Tuning a minibinder against a catshark aggregation factor-like protein

The target was hemagglutinin/amebocyte aggregation factor-like isoform X1 from Scyliorhinus torazame, possibly a single domain of it.

Target sequence: MPGVRVVGLFLCVLLARQGAPFDDPEKRWLIEDSIGMSYVCPRGGSISVIVSQLSNITRDRVWDFACKASFRGIINCSWSDYVNNYDEGVHFSCPSESLISGVQNMRSLTHKQRKWKFQCCGRFSVCFANCVWTQYVNRADEYFSWLVPGDFYLVGIGSSNGEVSALHQWQYRYCVMFPTVMPVI

Starting minibinder: MRDVFDLLEEYFRDDPEARAQLAEIRRRAEALAARSGDDGPELEAEIRTSRGTTLKYRLRWERR

Computed backbone of the complex, before any changes:
Amino acid sequence: MPGVRVVGLFLCVLLARQGAPFDDPEKRWLIEDSIGMSYVCPRGGSISVIVSQLSNITRDRVWDFACKASFRGIINCSWSDYVNNYDEGVHFSCPSESLISGVQNMRSLTHKQRKWKFQCCGRFSVCFANCVWTQYVNRADEYFSWLVPGDFYLVGIGSSNGEVSALHQWQYRYCVMFPTVMPVI
Amino acid sequence: MRDVFDLLEEYFRDDPEARAQLAEIRRRAEALAARSGDDGPELEAEIRTSRGTTLKYRLRWERR
């Protein structure tokens, strides 16, 4: 009687330890979708480096970011709503007196397109002016690494429009940070 | 054709924290595939890179 129980347990343990179904060389894990990404700077930072390339794994753009310290003291941050629909490019600037400190996107289930939203942060004591939009920084499938120019801050993001978001070209809006000057009324 | 986990492990070769997360996801995926019948399971995976980016993937166990 003990030998029968031991054999049964041994067989169950052996099957469980293999961890895979029958040895079928045609079955494997596949990537179905790159659902989305998110990135948030450390508190008081803003995005200062944007790196992007087309992934052979997902056949979509992947993103990487770096930040710079941008504020001291108390800041107010809020996320935008999604700034585009799946069939649209991106054209967004943070509300006046704020900069971009975070990014999120999500993929459409039916299209190779993405919706984007951004975290905007600001302080009462500062404003942003003397702004510039770049030209597109990439060709459709090109790797790019873009740095916010020294002493400027990222406040806006734009893209070309098209059916395949991985092929979009990207452009950025950056501004100078000033102390707030309020008229006395 | 290579398994997606082999491809993702190569992609994250310079990110030990991402690779550790990927290894856990792989163990979870292997356990799930071992219990599966004809229809392949799906798995949502989330990897936080060493630079702080969160990436989300949907994976499926299926016959080619």
């Amino acid at each position: 009687m003990p030998g029968v129980r031991v054999v049964g347990l041994f067989l169950c343990v052996l099957l469980a330890r293999q961890g895979a179904p029958f040895d079928d060389p045609e079955k494997r894990w596949l990537i179905e979708d790159s659902i989305g990404m998110s990135y948030v700077c450390p508190r008081g930072g803003s995005i200062s480096v944007i790196v992007s390339q087309l992934s052979n794994i997902t056949r979509d753009r992947v993103w990487d970011f770096a930040c710079k310290a941008s504020f001291r003291g108390i800041i107010n941050c809020s996320w935008s709503d999604y700034v585009n629909n799946y069939d649209e490019g991106v054209h967004f600037s943070c509300p006046s007196e704020s900069l971009i400190s975070g990014v999120q996107n999500m993929r459409s289930l039916t299209h190779k397109q993405r919706k984007w939203k951004f975290q905007c942060c600001g302080r009462f004591s500062v404003c942003f002016a003397n702004c510039v939009w770049t030209q597109y920084v990439n060709r459709a499938d090109e790797y790019f690494s873009w740095l916010v120019p020294g002493d400027f801050y990222l406040v806006g993001i734009g893209s070309s429009n098209g059916e395949v978001s991985a092929l979009h070209q990207w452009q950025y809006r950056y501004c100078v940070m000033f102390p707030t000057v309020m008229p006395v009324i | 054709m290579r398994d997606v986990f082999d491809l993702l492990e190569e992609y994250f070769r310079d990110d030990p924290e991402a690779r550790a997360q990927l290894a856990e996801i792989r163990r979870r995926a292997e356990a799930l595939a071992a219990r599966s019948g004809d229809d392949g399971p799906e798995l949502e995976a989330e990897i936080r890179t060493s630079r702080g980016t969160t990436l989300k993937y949907r994976l499926r166990w299926e016959r080619r």

Every structure and binding outcome here came from computed predictions, not from measurement.

The first mutant placed Y11R in the binder's first helix, and the change appeared inconsequential for predicted binding. Tyrosine had rested against target I57, and arginine kept that contact, perhaps through the hydrocarbon part of its side chain. The starting sequence remained the working design.

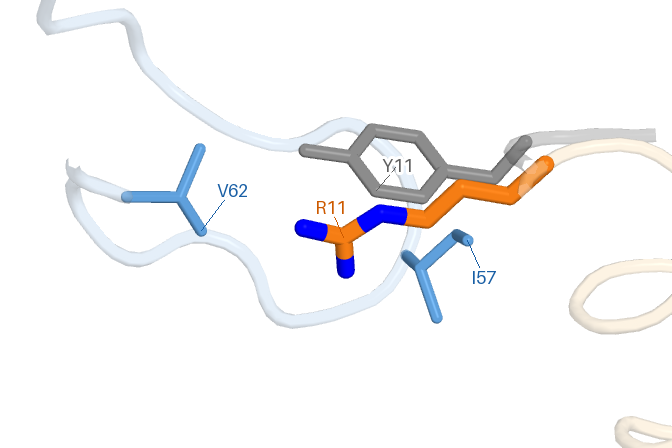
Y11R beside target I57 and V62, with the old side chain in gray, the new one in orange and target residues in blue. These views use one predicted model apiece and draw its polar contacts as dashes; the description keeps to bonds found in a majority of the models.

The L8E mutant, in the same helix, was predicted to be a weaker binder than the working design. Leucine had leaned on target I57, whereas the glutamate mutant could not be placed reliably on the target. Putting a charge into a hydrophobic contact was the likely cost, and L8 stayed.

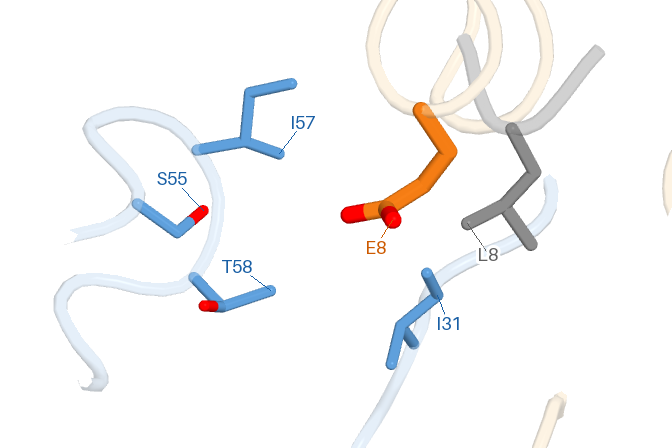
L8E with target I31, S55, I57 and T58.

After K56I, in the binder's second strand, modelled binding moved neither up nor down. Isoleucine preserved the backbone hydrogen bonds to target I35 and G36 and extended the side-chain contact from I35 to G36, while binder L32 reached target W29. The lysine's charge seemed dispensable, but the mutation was not kept.

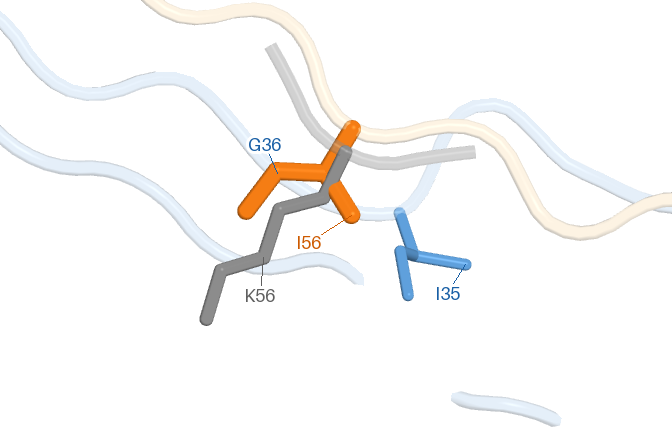
K56I with target I35 and G36.

With R58H, on the same strand, computed affinity declined. Arginine had made backbone hydrogen bonds to target E32 and D33, a salt bridge to D33, and contacts with E32 and I35. The mutant had no dependable bound structure. Shorter and mostly uncharged, histidine was probably a poor partner for this acidic patch, so R58 remained.

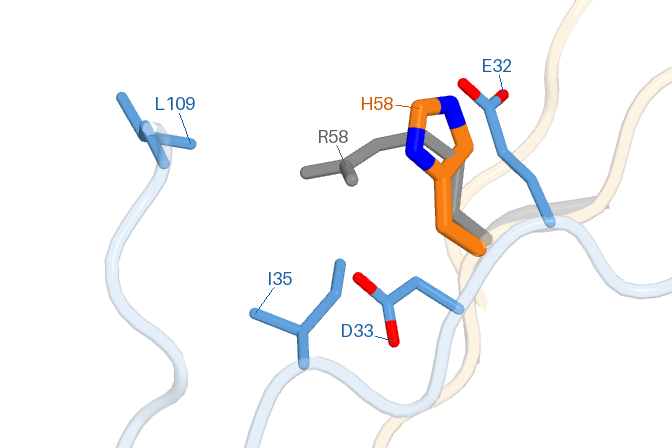
R58H with target E32, D33, I35 and L109.

Next door, Y57P appeared unfavorable to predicted binding. Tyrosine had lain against target I31, S34 and T58, and without it the complex became uncertain. Proline removes the aromatic ring, lacks a backbone NH and fits strands badly, any of which could have mattered. It was discarded.

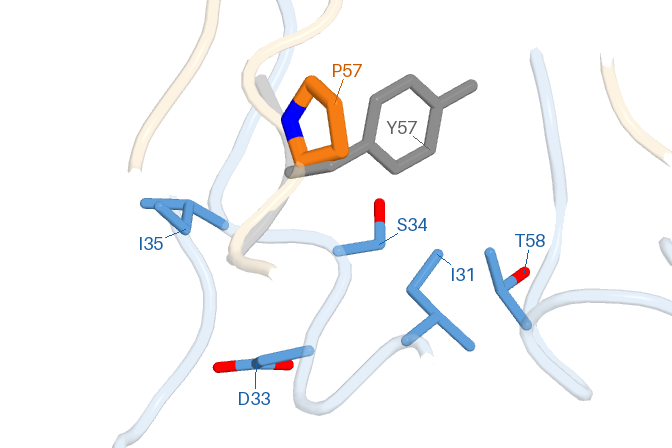
Y57P laid onto the earlier design's pose, with target I31, D33, S34, I35 and T58.

The A31R mutant, in the second helix, was predicted to bind neither more nor less strongly. Neither side chain touched the target consistently, which probably explained the indifference. The working design was unchanged.

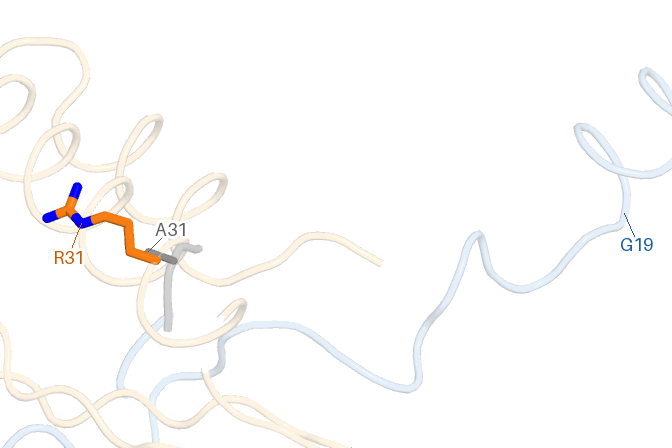
A31R near target G19.

A34V, one turn along that helix, also left modelled binding level. Valine, like alanine, found no lasting partner on the target, and it was not adopted.

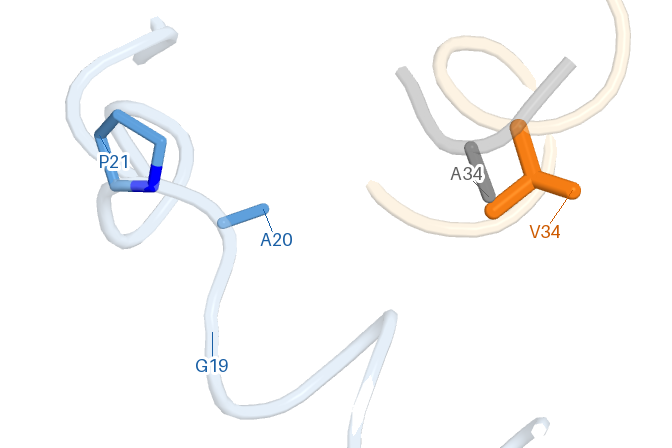
A34V near target G19, A20 and P21.

With L59M, in the second strand, computed affinity was on par with the working design. Leucine had touched target W29 and I31, while methionine kept only W29. Binder Y57 also lost its contact with target S34, and binder R58 its side-chain contact with target E32. These losses seemed tolerable, but L59 stayed.

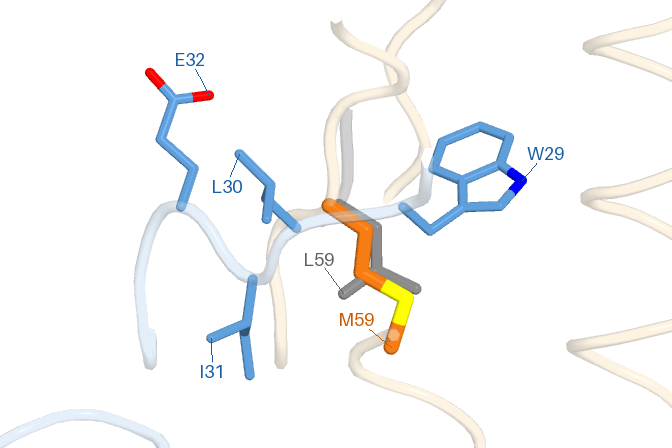
L59M with target W29, L30, I31 and E32.

W61R, in the loop after that strand, appeared favorable to predicted binding. Tryptophan had contacted target K27, R28 and W29, and arginine retained K27 and W29. Binder E62 gained a salt bridge to target R28, and binder D3 met target W29, although binder A33, R63 and R64 each lost an interaction. Removing the bulky ring may have let E62 pair with R28. This mutant became the working design.

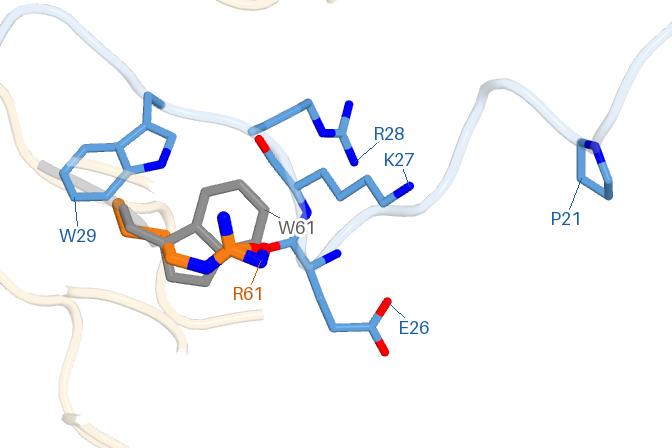
W61R with target P21, E26, K27, R28 and W29.

Y11R was then rebuilt on this new background and was predicted to be neither stronger nor weaker. Here tyrosine only grazed target I57 and V62, while arginine sat against I57. The closer contact brought no evident benefit, and Y11 stayed.

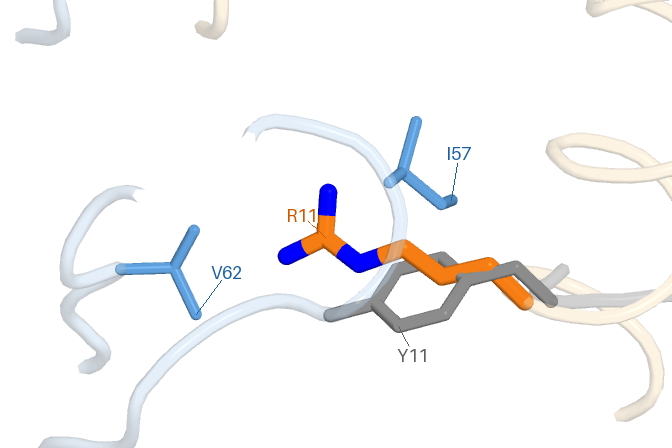
Y11R with target I57 and V62.

After K56W, modelled binding moved sharply upward. The backbone hydrogen bonds to target I35 and G36 persisted, but where lysine's side chain had touched only I35, tryptophan spread across I35, G36, M37, S38 and M106. Since isoleucine had made no difference earlier, hydrophobicity alone seemed insufficient. The broad ring probably helped by covering the target's strand and reaching both methionines. K56W joined W61R in the working design.

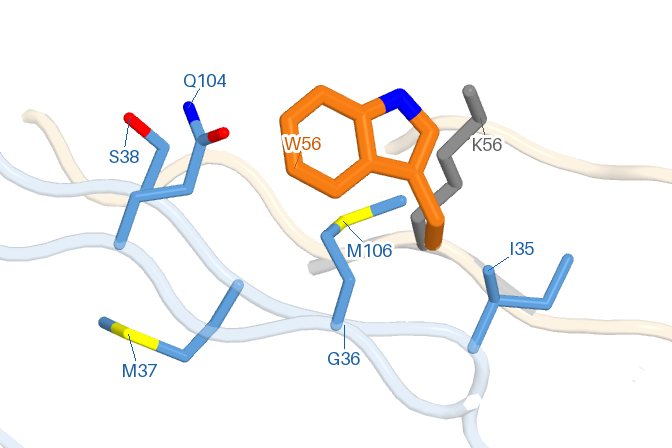
K56W with target I35, G36, M37, S38, Q104 and M106.

The next mutant combined L8I, R51H and E62R, and its computed affinity fell far below that of the working design. Binder L8 had contacted target I57, and loop residue R51 had formed a salt bridge with target D64. Binder E62 had touched target K27 and L30 and held R28 through hydrogen bonds and a salt bridge. No trustworthy complex emerged for the mutant. Losing two charge pairs and placing arginine near target R28 could have hurt, but the three effects could not be separated. All were dropped.

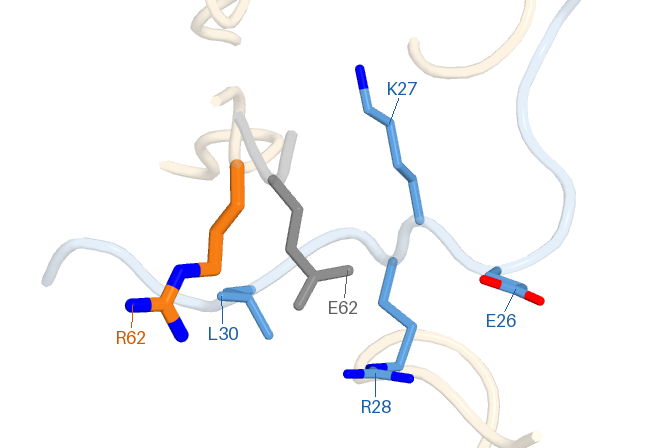
E62R laid onto the earlier design's pose, with target E26, K27, R28 and L30.

Y11R, now placed alongside K56W and W61R, appeared strongly unfavorable to predicted binding. Tyrosine had rested on target I57, but arginine only brushed I57 and V62, and binder Y57 lost contact with target T58. These modest shifts did not fully explain so large a drop. A previously neutral mutation evidently depended on its background, and it was set aside.

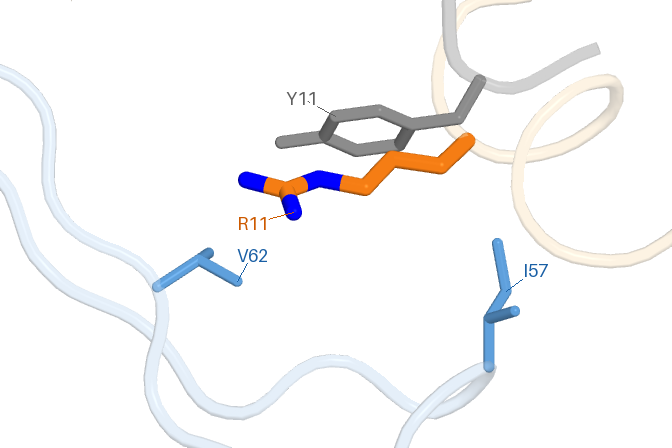
Y11R with target I57 and V62.

The V4I mutant, in the first helix, was predicted to bind about as well as the working design. Isoleucine kept valine's backbone hydrogen bond to target W29 and its contacts with W29 and L30, and added I31. The extra methyl group seemed to fit without helping, so V4 stayed.

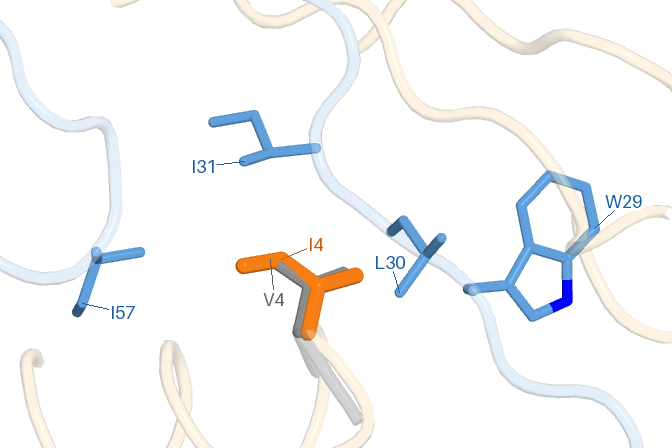
V4I with target W29, L30, I31 and I57.

When V4I, Y11R and T53I were combined, modelled binding moved upward. In the second strand, T53 had only skimmed target M37, S38, Y39 and D64, whereas isoleucine settled against M37, Y39 and D64. Binder R11 traded target I57 for a salt bridge with D33, and binder I4 kept only its backbone hydrogen bond to target W29. Elsewhere, binder M1 gained target I57 as binder L8 lost it, binder L55 reached target M37, and binder D38 hydrogen-bonded to target K27.

Better hydrophobic cover at position 53 was a plausible contributor, since neither other mutation had helped singly. However, T53I was never tested alone, and the new role of R11 suggested the mutations interacted. All three entered the working design.

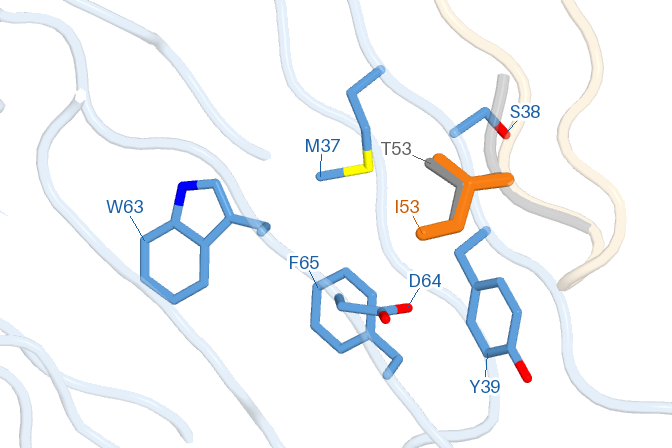
T53I with target M37, S38, Y39, W63, D64 and F65.

With T54V, R58N and E62R together, computed affinity declined steeply. Binder V54 kept threonine's backbone hydrogen bond to target S38. Binder R58 had formed a salt bridge with target E32, touched I35 and hydrogen-bonded to the L109 backbone, despite lying near the positive R107. Asparagine scarcely reached E32 or I35. At position 62, arginine lost glutamate's backbone hydrogen bond to target R28 and made only faint contact with R28 and L30. The salt bridge from binder R11 to target D33 also vanished. Poorer charge matching was a reasonable explanation, though no single mutation could be blamed, and none was kept.

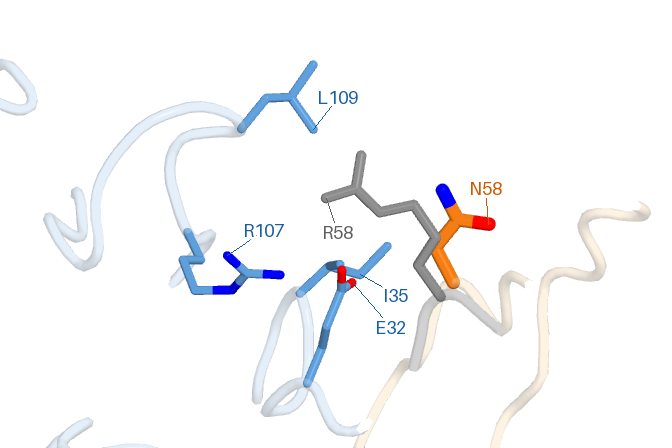
R58N with target E32, I35, R107 and L109.

The best design overall carried V4I, Y11R, T53I, K56W and W61R. It had a confidently modelled interface and was predicted to bind far better than the starting sequence.

Final minibinder: MRDIFDLLEERFRDDPEARAQLAEIRRRAEALAARSGDDGPELEAEIRTSRGITLWYRLRRERR

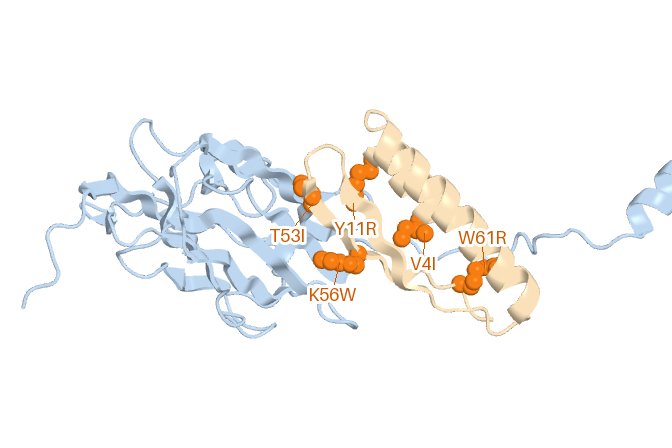
The whole final complex, with the target in pale blue, the binder in pale orange and side chains that differ from the start as orange spheres.

For this target, the predictions favored a binder strand and following loop running along target residues 28 to 38, held by backbone hydrogen bonds from binder positions 54, 56, 60 and 62. They favored a large aromatic side chain at binder position 56, over target I35 to S38, and possibly a hydrophobic one at 53, against target M37 and Y39. Nonpolar binder residues F5, A29, A33 and L59 surrounded target W29, while M1 and L7 covered target I57. At binder position 61, arginine was preferred to tryptophan.

The favored designs also matched charges, with binder R51 at target D64, binder R58 and R60 at target E32, and binder E62 beside target R28. Arginine at binder position 11 was part of a gain only in the combination where it reached target D33. The predictions argued against glutamate at binder position 8, proline at 57, shorter and mostly uncharged replacements for R58 and, on evidence from combined mutants only, arginine at 62. The mutations tried at binder positions 31 and 34, which lacked a stable target partner, offered nothing.